# Swapping side chains on a minibinder for a DUF541 protein

One alanine on a strand of this target offers more than its methyl group. Its backbone hydrogen-bonds to the starting binder's first strand, while its side chain meets a binder glutamate. The target is a DUF541 domain-containing protein from Eisenbacteria bacterium, and the binder has 64 residues.

Target sequence: MKKMILPLAALCVGNLLLSGSGCPLIPSIEEKTVELAVGSSLTLEFHAEGTENVLGGTDSFELDDEIDLAQVVEDAGVDISDVHDIAFVGLAYRVTNPDPNPNRRIEQVDISIARNGGANLEIVSGFEDGAGSAYDFRTLDLSGADADAAVDMINGMLDDLLLEAQGGTPQAPLAGSSTWSGVSSPTGENTNFDWEIRLDISIVGEVTLDLPE

Starting binder: MKFRFELNKKDGLKYLYGFVKVKDDDGDEYWYKMPKSLTFPDSISPREIKRKLLKYIIELIESQ

In silico complex, binder last:
């Protein structure tokens, strides 16, 4: 472990002499907090099985069971009381347990998300990919007919999650579900694979730095 | 000088990216993403994150 007190003092003098804007150490360090965005995610799991042309499924979630918001930010050095924003970032998907047929494809895939007691909103529409091999997460375009409304609903759920984590009472349930449908090929054969979507979020708060005097 | 940081988890590791607020000749301000990132084990303690963050800021200042 390196001692930093002497280098810090030497740095401040040197930068003031060389740059004028390189290190106003005293003004920059007087702001002893910095903003930190912490990433987290929720995973929804689906199973596709059957010989029918159209397949689909639903997975349910409780946000506060899936994301321990206070623990996530505390592990990053942020007090939950210093969090001032939480927002949806995007969706990704992957096949986890592939179909035995390496040529299996799933097409015309639609994904919807609903808050419990609310409308089912189509956030992704009409994508396709292979289901005969496993792969790492791939980004989903938010192409659904209700994509903007779905994002607004997700952000509302996240706002309520933050409110709850800070000791408040959520204004609506933190429960939800996601539903998918798609068309599997080749036809006339049994489909059997697992896949999942990942809902990515960003949590923004402030971190206090302990600076040597 | 103002800083913003992002901490993301990927493949059992944590990645820290830094941004510094810069002002161009026209007076417009934007966040410049610093090319160096930090990588941590997922088990890193919050105290150690803060310590490495402070060290990163000091090293950035020294590079100017």
């Amino acid at each position: 472990m390196k001692k930093m007190i002497l280098p810090l003092a030497a740095l401040c003098v040197g930068n003031l002499l060389l740059s004028g804007s390189g290190c106003p150490l005293i003004p920059s360090i007087e702001e002893k907090t910095v903003e930190l965005a912490v990433g987290s995610s929720l995973t929804l799991e689906f199973h596709a099985e059957g010989t029918e042309n159209v397949l689909g499924g639903t997975d349910s979630f409780e946000l506060d069971d899936e994301i321990d918001l206070a623990q996530v930010v505390e592990d990053a050095g942020v007090d939950i009381s210093d969090v001032h924003d939480i927002a949806f970032v995007g969706l990704a998907y992957r096949v986890t347990n592939p179909d035995p047929n390496p040529n299996r494809r799933i097409e015309q895939v639609d994904i919807s998300i609903a808050r419990n007691g609310g409308a089912n909103l189509e956030i992704v529409s009409g994508f396709e990919d292979g289901a005969g091999s496993a792969y790492d997460f791939r980004t989903l375009d938010l192409s659904g007919a209700d994509a903007d409304a779905a994002v607004d609903m997700i952000n509302g759920m996240l706002d309520d999650l933050l409110l709850e984590a800070q000791g408040g009472t959520p204004q609506a349930p933190l429960a939800g579900s996601s539903t998918w449908s798609g068309v599997s090929s080749p036809t006339g054969e049994n489909t059997n694979f697992d896949w999942e979507i990942r809902l990515d979020i960003s949590i923004v708060g402030e971190v206090t730095l302990d600076l040597p005097e | 000088m103002k800083f913003r940081f992002e901490l993301n988890k990927k493949d059992g590791l944590k990645y820290l990216y830094g941004f510094v607020k810069v002002k161009d000749d026209d007076g417009d301000e934007y966040w410049y993403k610093m090319p160096k990132s930090l990588t941590f084990p997922d088990s890193i303690s919050p105290r150690e994150i803060k310590r490495k963050l402070l060290k990163y800021i000091i090293e950035l200042i020294e590079s100017q």

That alanine is target A37, part of a strand running from V34 to G39. The binder's helix covers target D75 to G77 and reaches L209 and L211. Every structure and outcome here is a model's prediction, not a measurement, and real binding may differ. Each round alters the running best and is compared with it.

## Round 1: K to E at position 36, P to V at position 46

The variant ranks worse. Binder K36 is a loop residue with no lasting target contact, while P46 rests against target D75. The model cannot place the variant reliably, so neither the charge reversal nor the lost proline can be singled out.

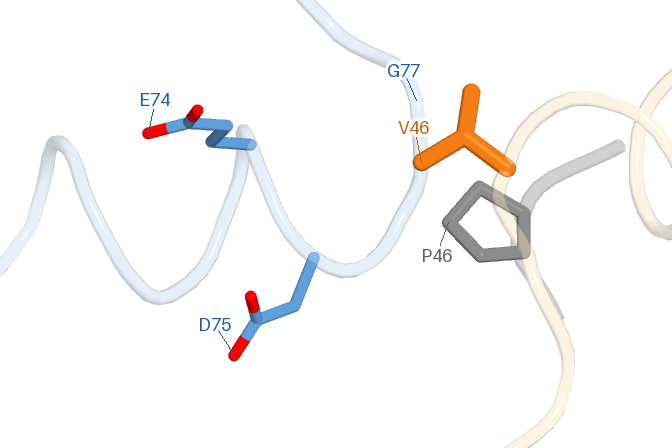
P to V at position 46 near target E74, D75 and G77, with the old side chain gray, the new one orange and target residues blue. Only one of the repeated predictions is pictured each time, with dashes for its possible hydrogen bonds; some don't hold up in repeat predictions, and the text doesn't count them.

## Round 2: E to M at position 6, L to V at position 53

Predicted affinity falls. Binder E6 lies against target A37, and L53 reaches from the helix to target L209. Valine may be too short for that job, but the new binding mode is uncertain and methionine could also contribute.

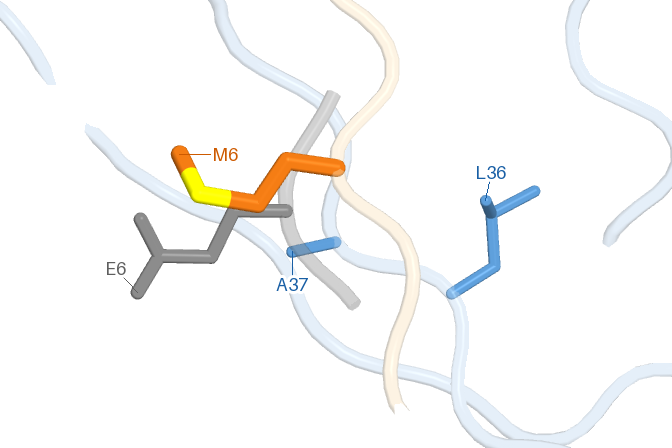
E to M at position 6, beside target L36 and A37.

## Round 3: S to R at position 45, K to Q at position 50

This pair underperforms in silico. The binder's loop residue S45 has no regular partner, whereas K50 lies along target G77 and V207. Glutamine shortens that side chain and removes its charge, though no dependable structure shows whether this matters.

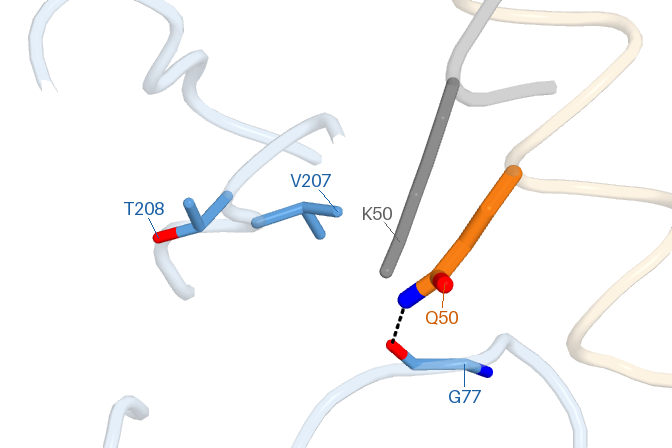
K to Q at position 50, with target G77, V207 and T208.

## Round 4: E to K at position 6, L to I at position 7

The result is a predicted loss. Binder L7 hydrogen-bonds through its backbone to target A37 and G39 and touches A76. Lysine at position 6 brings a reversed charge next to target A37, but the complex is too uncertain to separate the swaps.

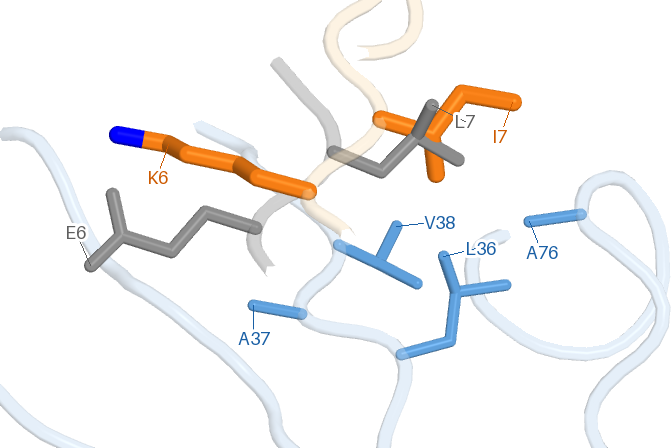
The swaps to K6 and I7, near target L36, A37, V38 and A76.

## Round 5: L to I at position 53

Predicted affinity rises, and I53 joins the running best. Like leucine, isoleucine meets target L209, but the binder settles in a different position. Branching closer to the backbone may suit this hydrophobic surface, although the unchanged partner does not explain the gain.

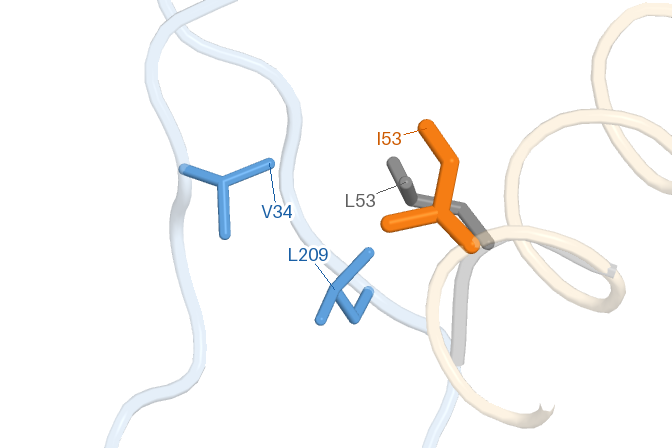
L to I at position 53 near target V34 and L209, with the old binder overlaid on the new pose.

## Round 6: F to Y at position 5, L to I at position 7, K to Q at position 23

The design ranks far worse. Binder F5 sits against target V34 and makes backbone hydrogen bonds to E35 and A37, L7 continues that pairing, and K23 has no stable contact. Tyrosine's hydroxyl could be costly in a hydrophobic spot, but the model finds no convincing arrangement to confirm it.

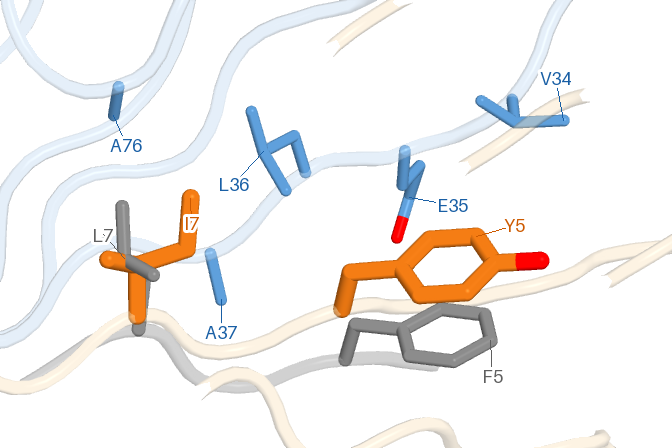
The swaps to Y5 and I7, with target V34, E35, L36, A37 and A76.

## Round 7: K to Q at position 2, V to W at position 22, K to Q at position 50

Together these give a predicted loss. Binder position 2 only grazes target E31 with either residue, and position 22 stays off the interface. Q50 keeps lysine's contact with target V207 and hydrogen-bonds to the backbone of G77. That bond does not rescue the design, and the contacts leave the loss unexplained.

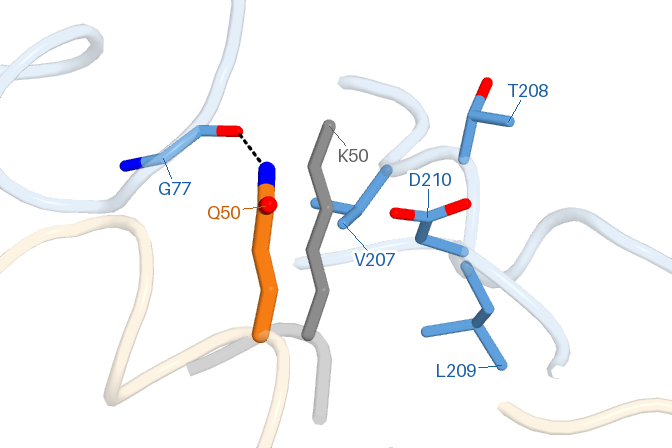
K to Q at position 50, among target G77, V207, T208, L209 and D210.

## Round 8: R to M at position 4, F to Y at position 5

Predicted affinity falls sharply. Binder R4 forms a salt bridge with target E35 that methionine cannot make, and the variant has no trustworthy placement. Y5 has now appeared in two large losses, which casts suspicion on a hydroxyl near target V34 without isolating it.

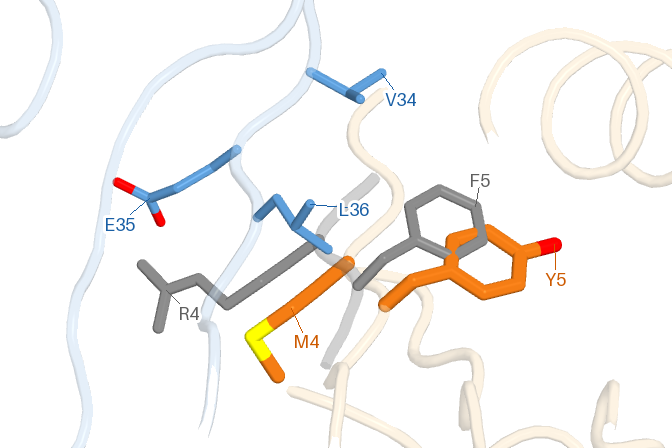
The swaps to M4 and Y5 near target V34, E35 and L36, with the variant overlaid on the earlier pose.

## Round 9: L to A at position 54, I to Y at position 57

The pair outperforms in silico, and both swaps carry forward. Binder I57 only skims target V34 and L209, whereas Y57 spreads across target K32, V34, L209 and L211. Position 54 trades target L211 for L209.

As the binder shifts, its E6 gains contact with target A37, I53 with L36, and I58 with L211. Alanine plausibly makes room while the ring fills the hydrophobic patch, though neither is tested alone.

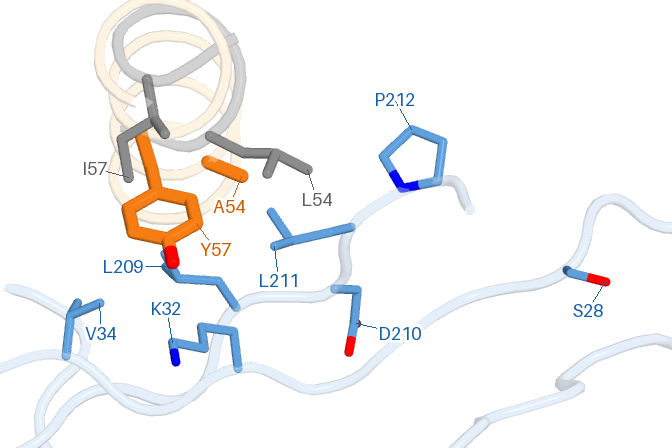
The swaps to A54 and Y57, with target S28, K32, V34 and L209 to P212.

## Round 10: L to Y at position 7, K to R at position 50

A large predicted loss follows. Binder L7 sits between the paired strand and target A76, and K50 touches target V207. Both replacements are bulkier, so crowding is possible, but the model gives no reliable complex to inspect.

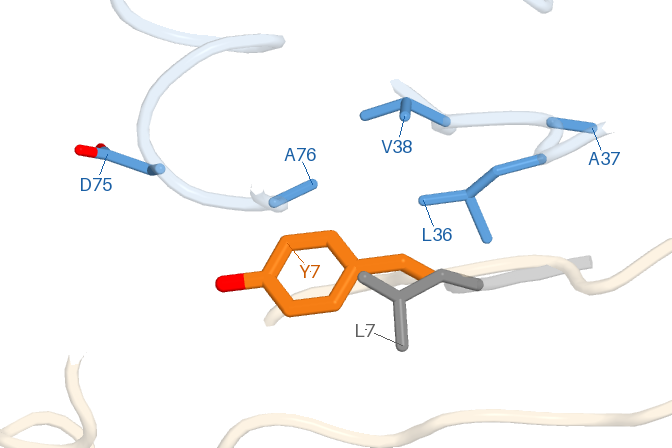
L to Y at position 7, near target L36, A37, V38, D75 and A76.

## Round 11: L to T at position 16, A to I at position 54

This variant ranks far worse. Binder L16, on the second strand, just brushes target L36, and A54 nestles against target L209. Isoleucine may take back space that Y57 needs, or threonine may weaken the binder's own packing. The uncertain structure cannot settle it.

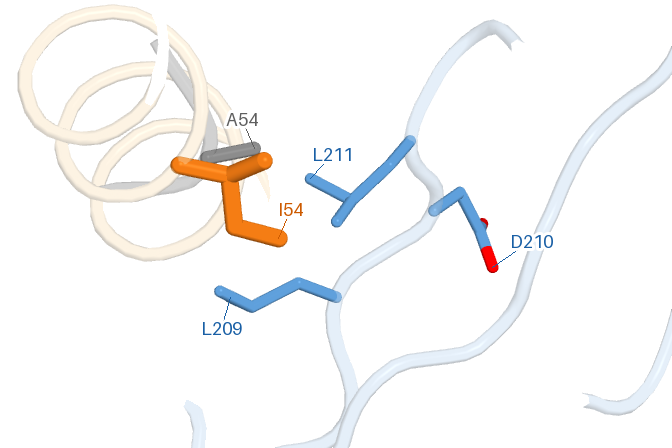
A to I at position 54 near target L209, D210 and L211, with the variant overlaid on the earlier pose.

## Round 12: L to G at position 16, P to A at position 46, I to L at position 58

Predicted affinity falls steeply. Binder G16 loses the slight contact with target L36, and A46 only skirts target E74 to G77, where proline rested on D75. L58 keeps target L211 and P212 and adds I29.

The binder moves, and its F3 meets target I29 and V34 and pairs with E35. Meanwhile binder F5 loses target V34, I53 loses L36, and Y57 loses K32. The new contacts seem a poor exchange.

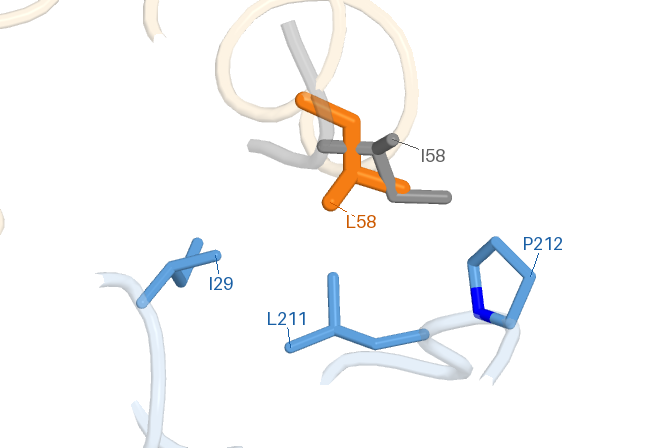
I to L at position 58 near target I29, L211 and P212, with the old binder overlaid on the new pose.

## Round 13: L to I at position 7, N to F at position 8, K to Y at position 14

The trio brings a predicted gain and enters the running best. With the binder repositioned, I7 keeps the backbone bonds to target A37 and G39, and its side chain turns from A76 to L36 and V38. Binder F8, like asparagine, only brushes target G39, while Y14 lightly touches target A76 as well as D75.

Isoleucine favors strands, so it may reinforce the pairing. It also appears in the losses of rounds 4 and 6, however, and cannot take sole credit.

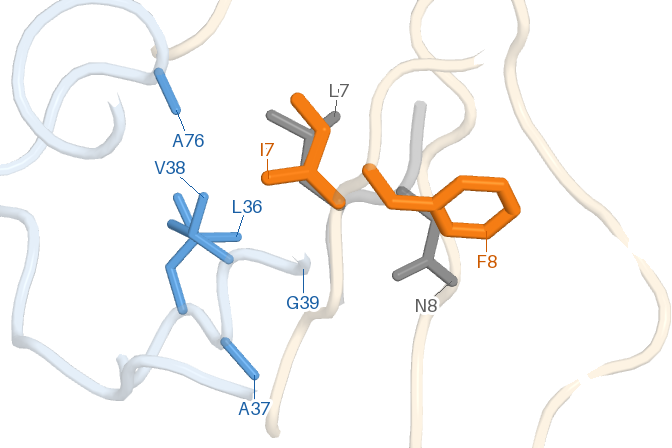
The swaps to I7 and F8, with target L36 to G39 and A76.

## Round 14: I to K at position 7, F to T at position 8

The design underperforms badly in silico. Neither new residue holds on to the target, so position 7's hydrophobic contacts and backbone bonds vanish. In the displaced binder, K2 and F3 engage target E35, F3 also meets V34, and K50 loses a hydrogen bond to the backbone of target T208. A charge probably fits poorly beside target L36 and V38.

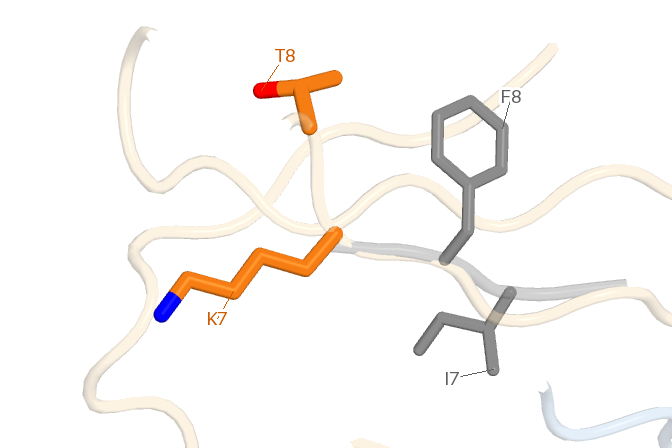
The swaps to K7 and T8, with the old binder overlaid on the new pose and no target residue close enough to draw.

## Round 15: R to H at position 4, E to Y at position 6

These swaps rank worse. The binder shifts, and H4 leans on target A37, where arginine grazed E35. Y6 keeps target A37 and extends to G39. Contact broadens, so it offers no clear reason for the loss.

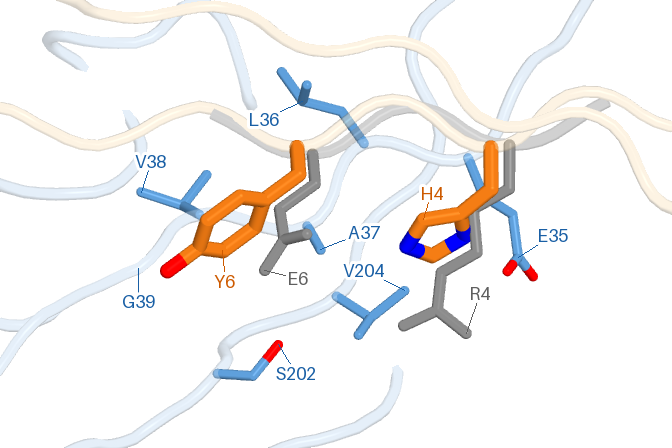
The swaps to H4 and Y6, near target E35 to G39, S202 and V204.

## Round 16: F to L at position 8, Y to F at position 57

Predicted affinity holds about level, and the running best stays. Binder L8 skims target G39 just as phenylalanine does. F57 keeps target L209 and L211 but exchanges K32 and V34 for E31, and the shifted binder loses K50's bond to target T208. The ring at position 57 may matter more than its hydroxyl.

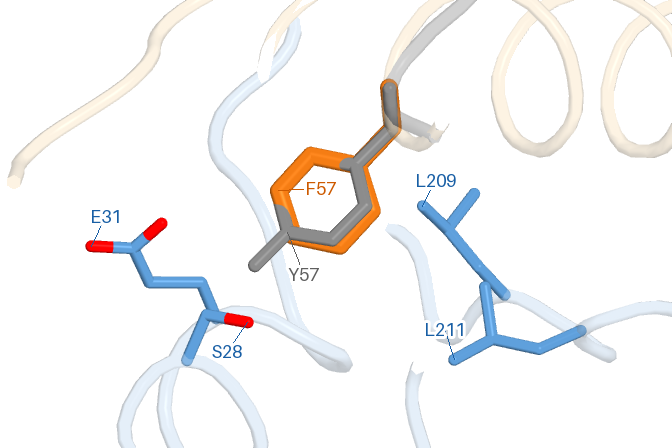
Y to F at position 57 near target S28, E31, L209 and L211, with the old binder overlaid on the new pose.

## Round 17: R to N at position 4, F to M at position 5

The predicted loss is large. Binder N4 is as marginal at target E35 as arginine. M5 still touches target V34 and pairs with A37, but the backbone bond to E35 goes, and binder I53 slips off target L36. Phenylalanine's rigid ring may brace the strand better than flexible methionine.

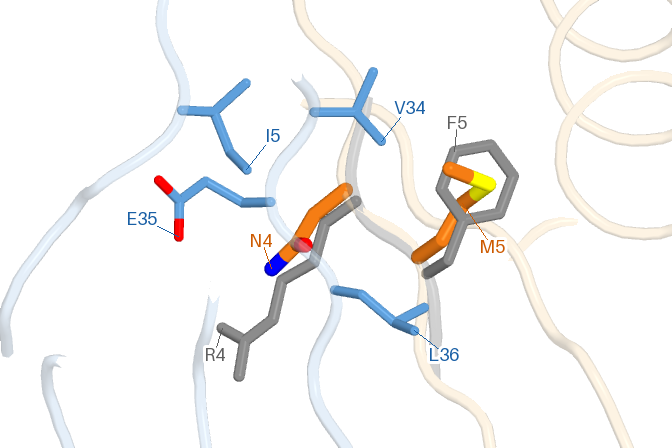
The swaps to N4 and M5 near target I5, V34, E35 and L36, with the old binder overlaid on the new pose.

## Round 18: R to M at position 4, Y to K at position 32

Predicted affinity rises, and both swaps are kept. By now binder R4 hardly reaches target E35, so there is little to give up, and M4 lies against that residue. Binder position 32, on the third strand, has no consistent target contact either way, but could act through the fold. M4's presence here adds to the suspicion on Y5 in round 8.

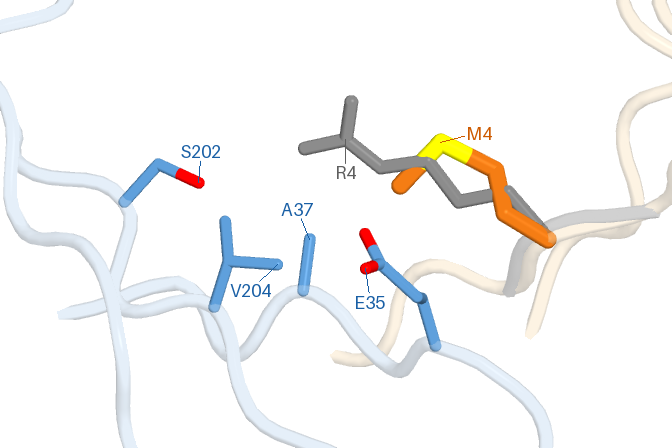
R to M at position 4, with target E35, A37, S202 and V204.

## What this target wants from a binder

The best design overall comes from round 18. It ranks far better than the start and has a confidently predicted interface. It carries M4, I7, F8, Y14, K32, I53, A54 and Y57.

Final binder: MKFMFEIFKKDGLYYLYGFVKVKDDDGDEYWKKMPKSLTFPDSISPREIKRKIAKYYIELIESQ

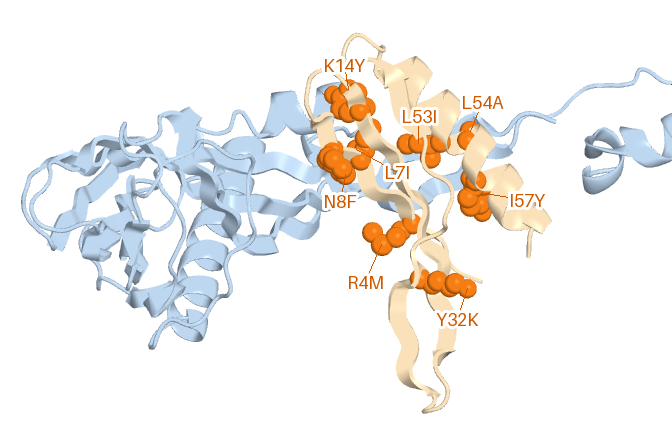
The final complex, with the target pale blue, the binder pale orange and side chains that differ from the start as orange spheres.

The predictions favor a binder strand paired with target E35, A37 and G39. Along it, they prefer phenylalanine at position 5 against target V34, and a branched hydrophobic residue at 7 against L36 and V38. Methionine at 4 and glutamate at 6 flank these, and position 8 appears to accept phenylalanine or leucine.

On the helix, they favor isoleucine at 53 against target L36 and L209, a small residue at 54, an aromatic ring at 57 over L209 and L211, and isoleucine at 58 by L211 and P212. Binder P46, I49 and K50 cover target D75, A76 and G77.

Swaps to avoid, on these predictions, include tyrosine or methionine at 5, lysine or tyrosine at 7, added bulk at 54 beside the ring, and the replacements tried at 6, 16, 46 and 50. Each comes from a combination of swaps, so individual blame remains an inference.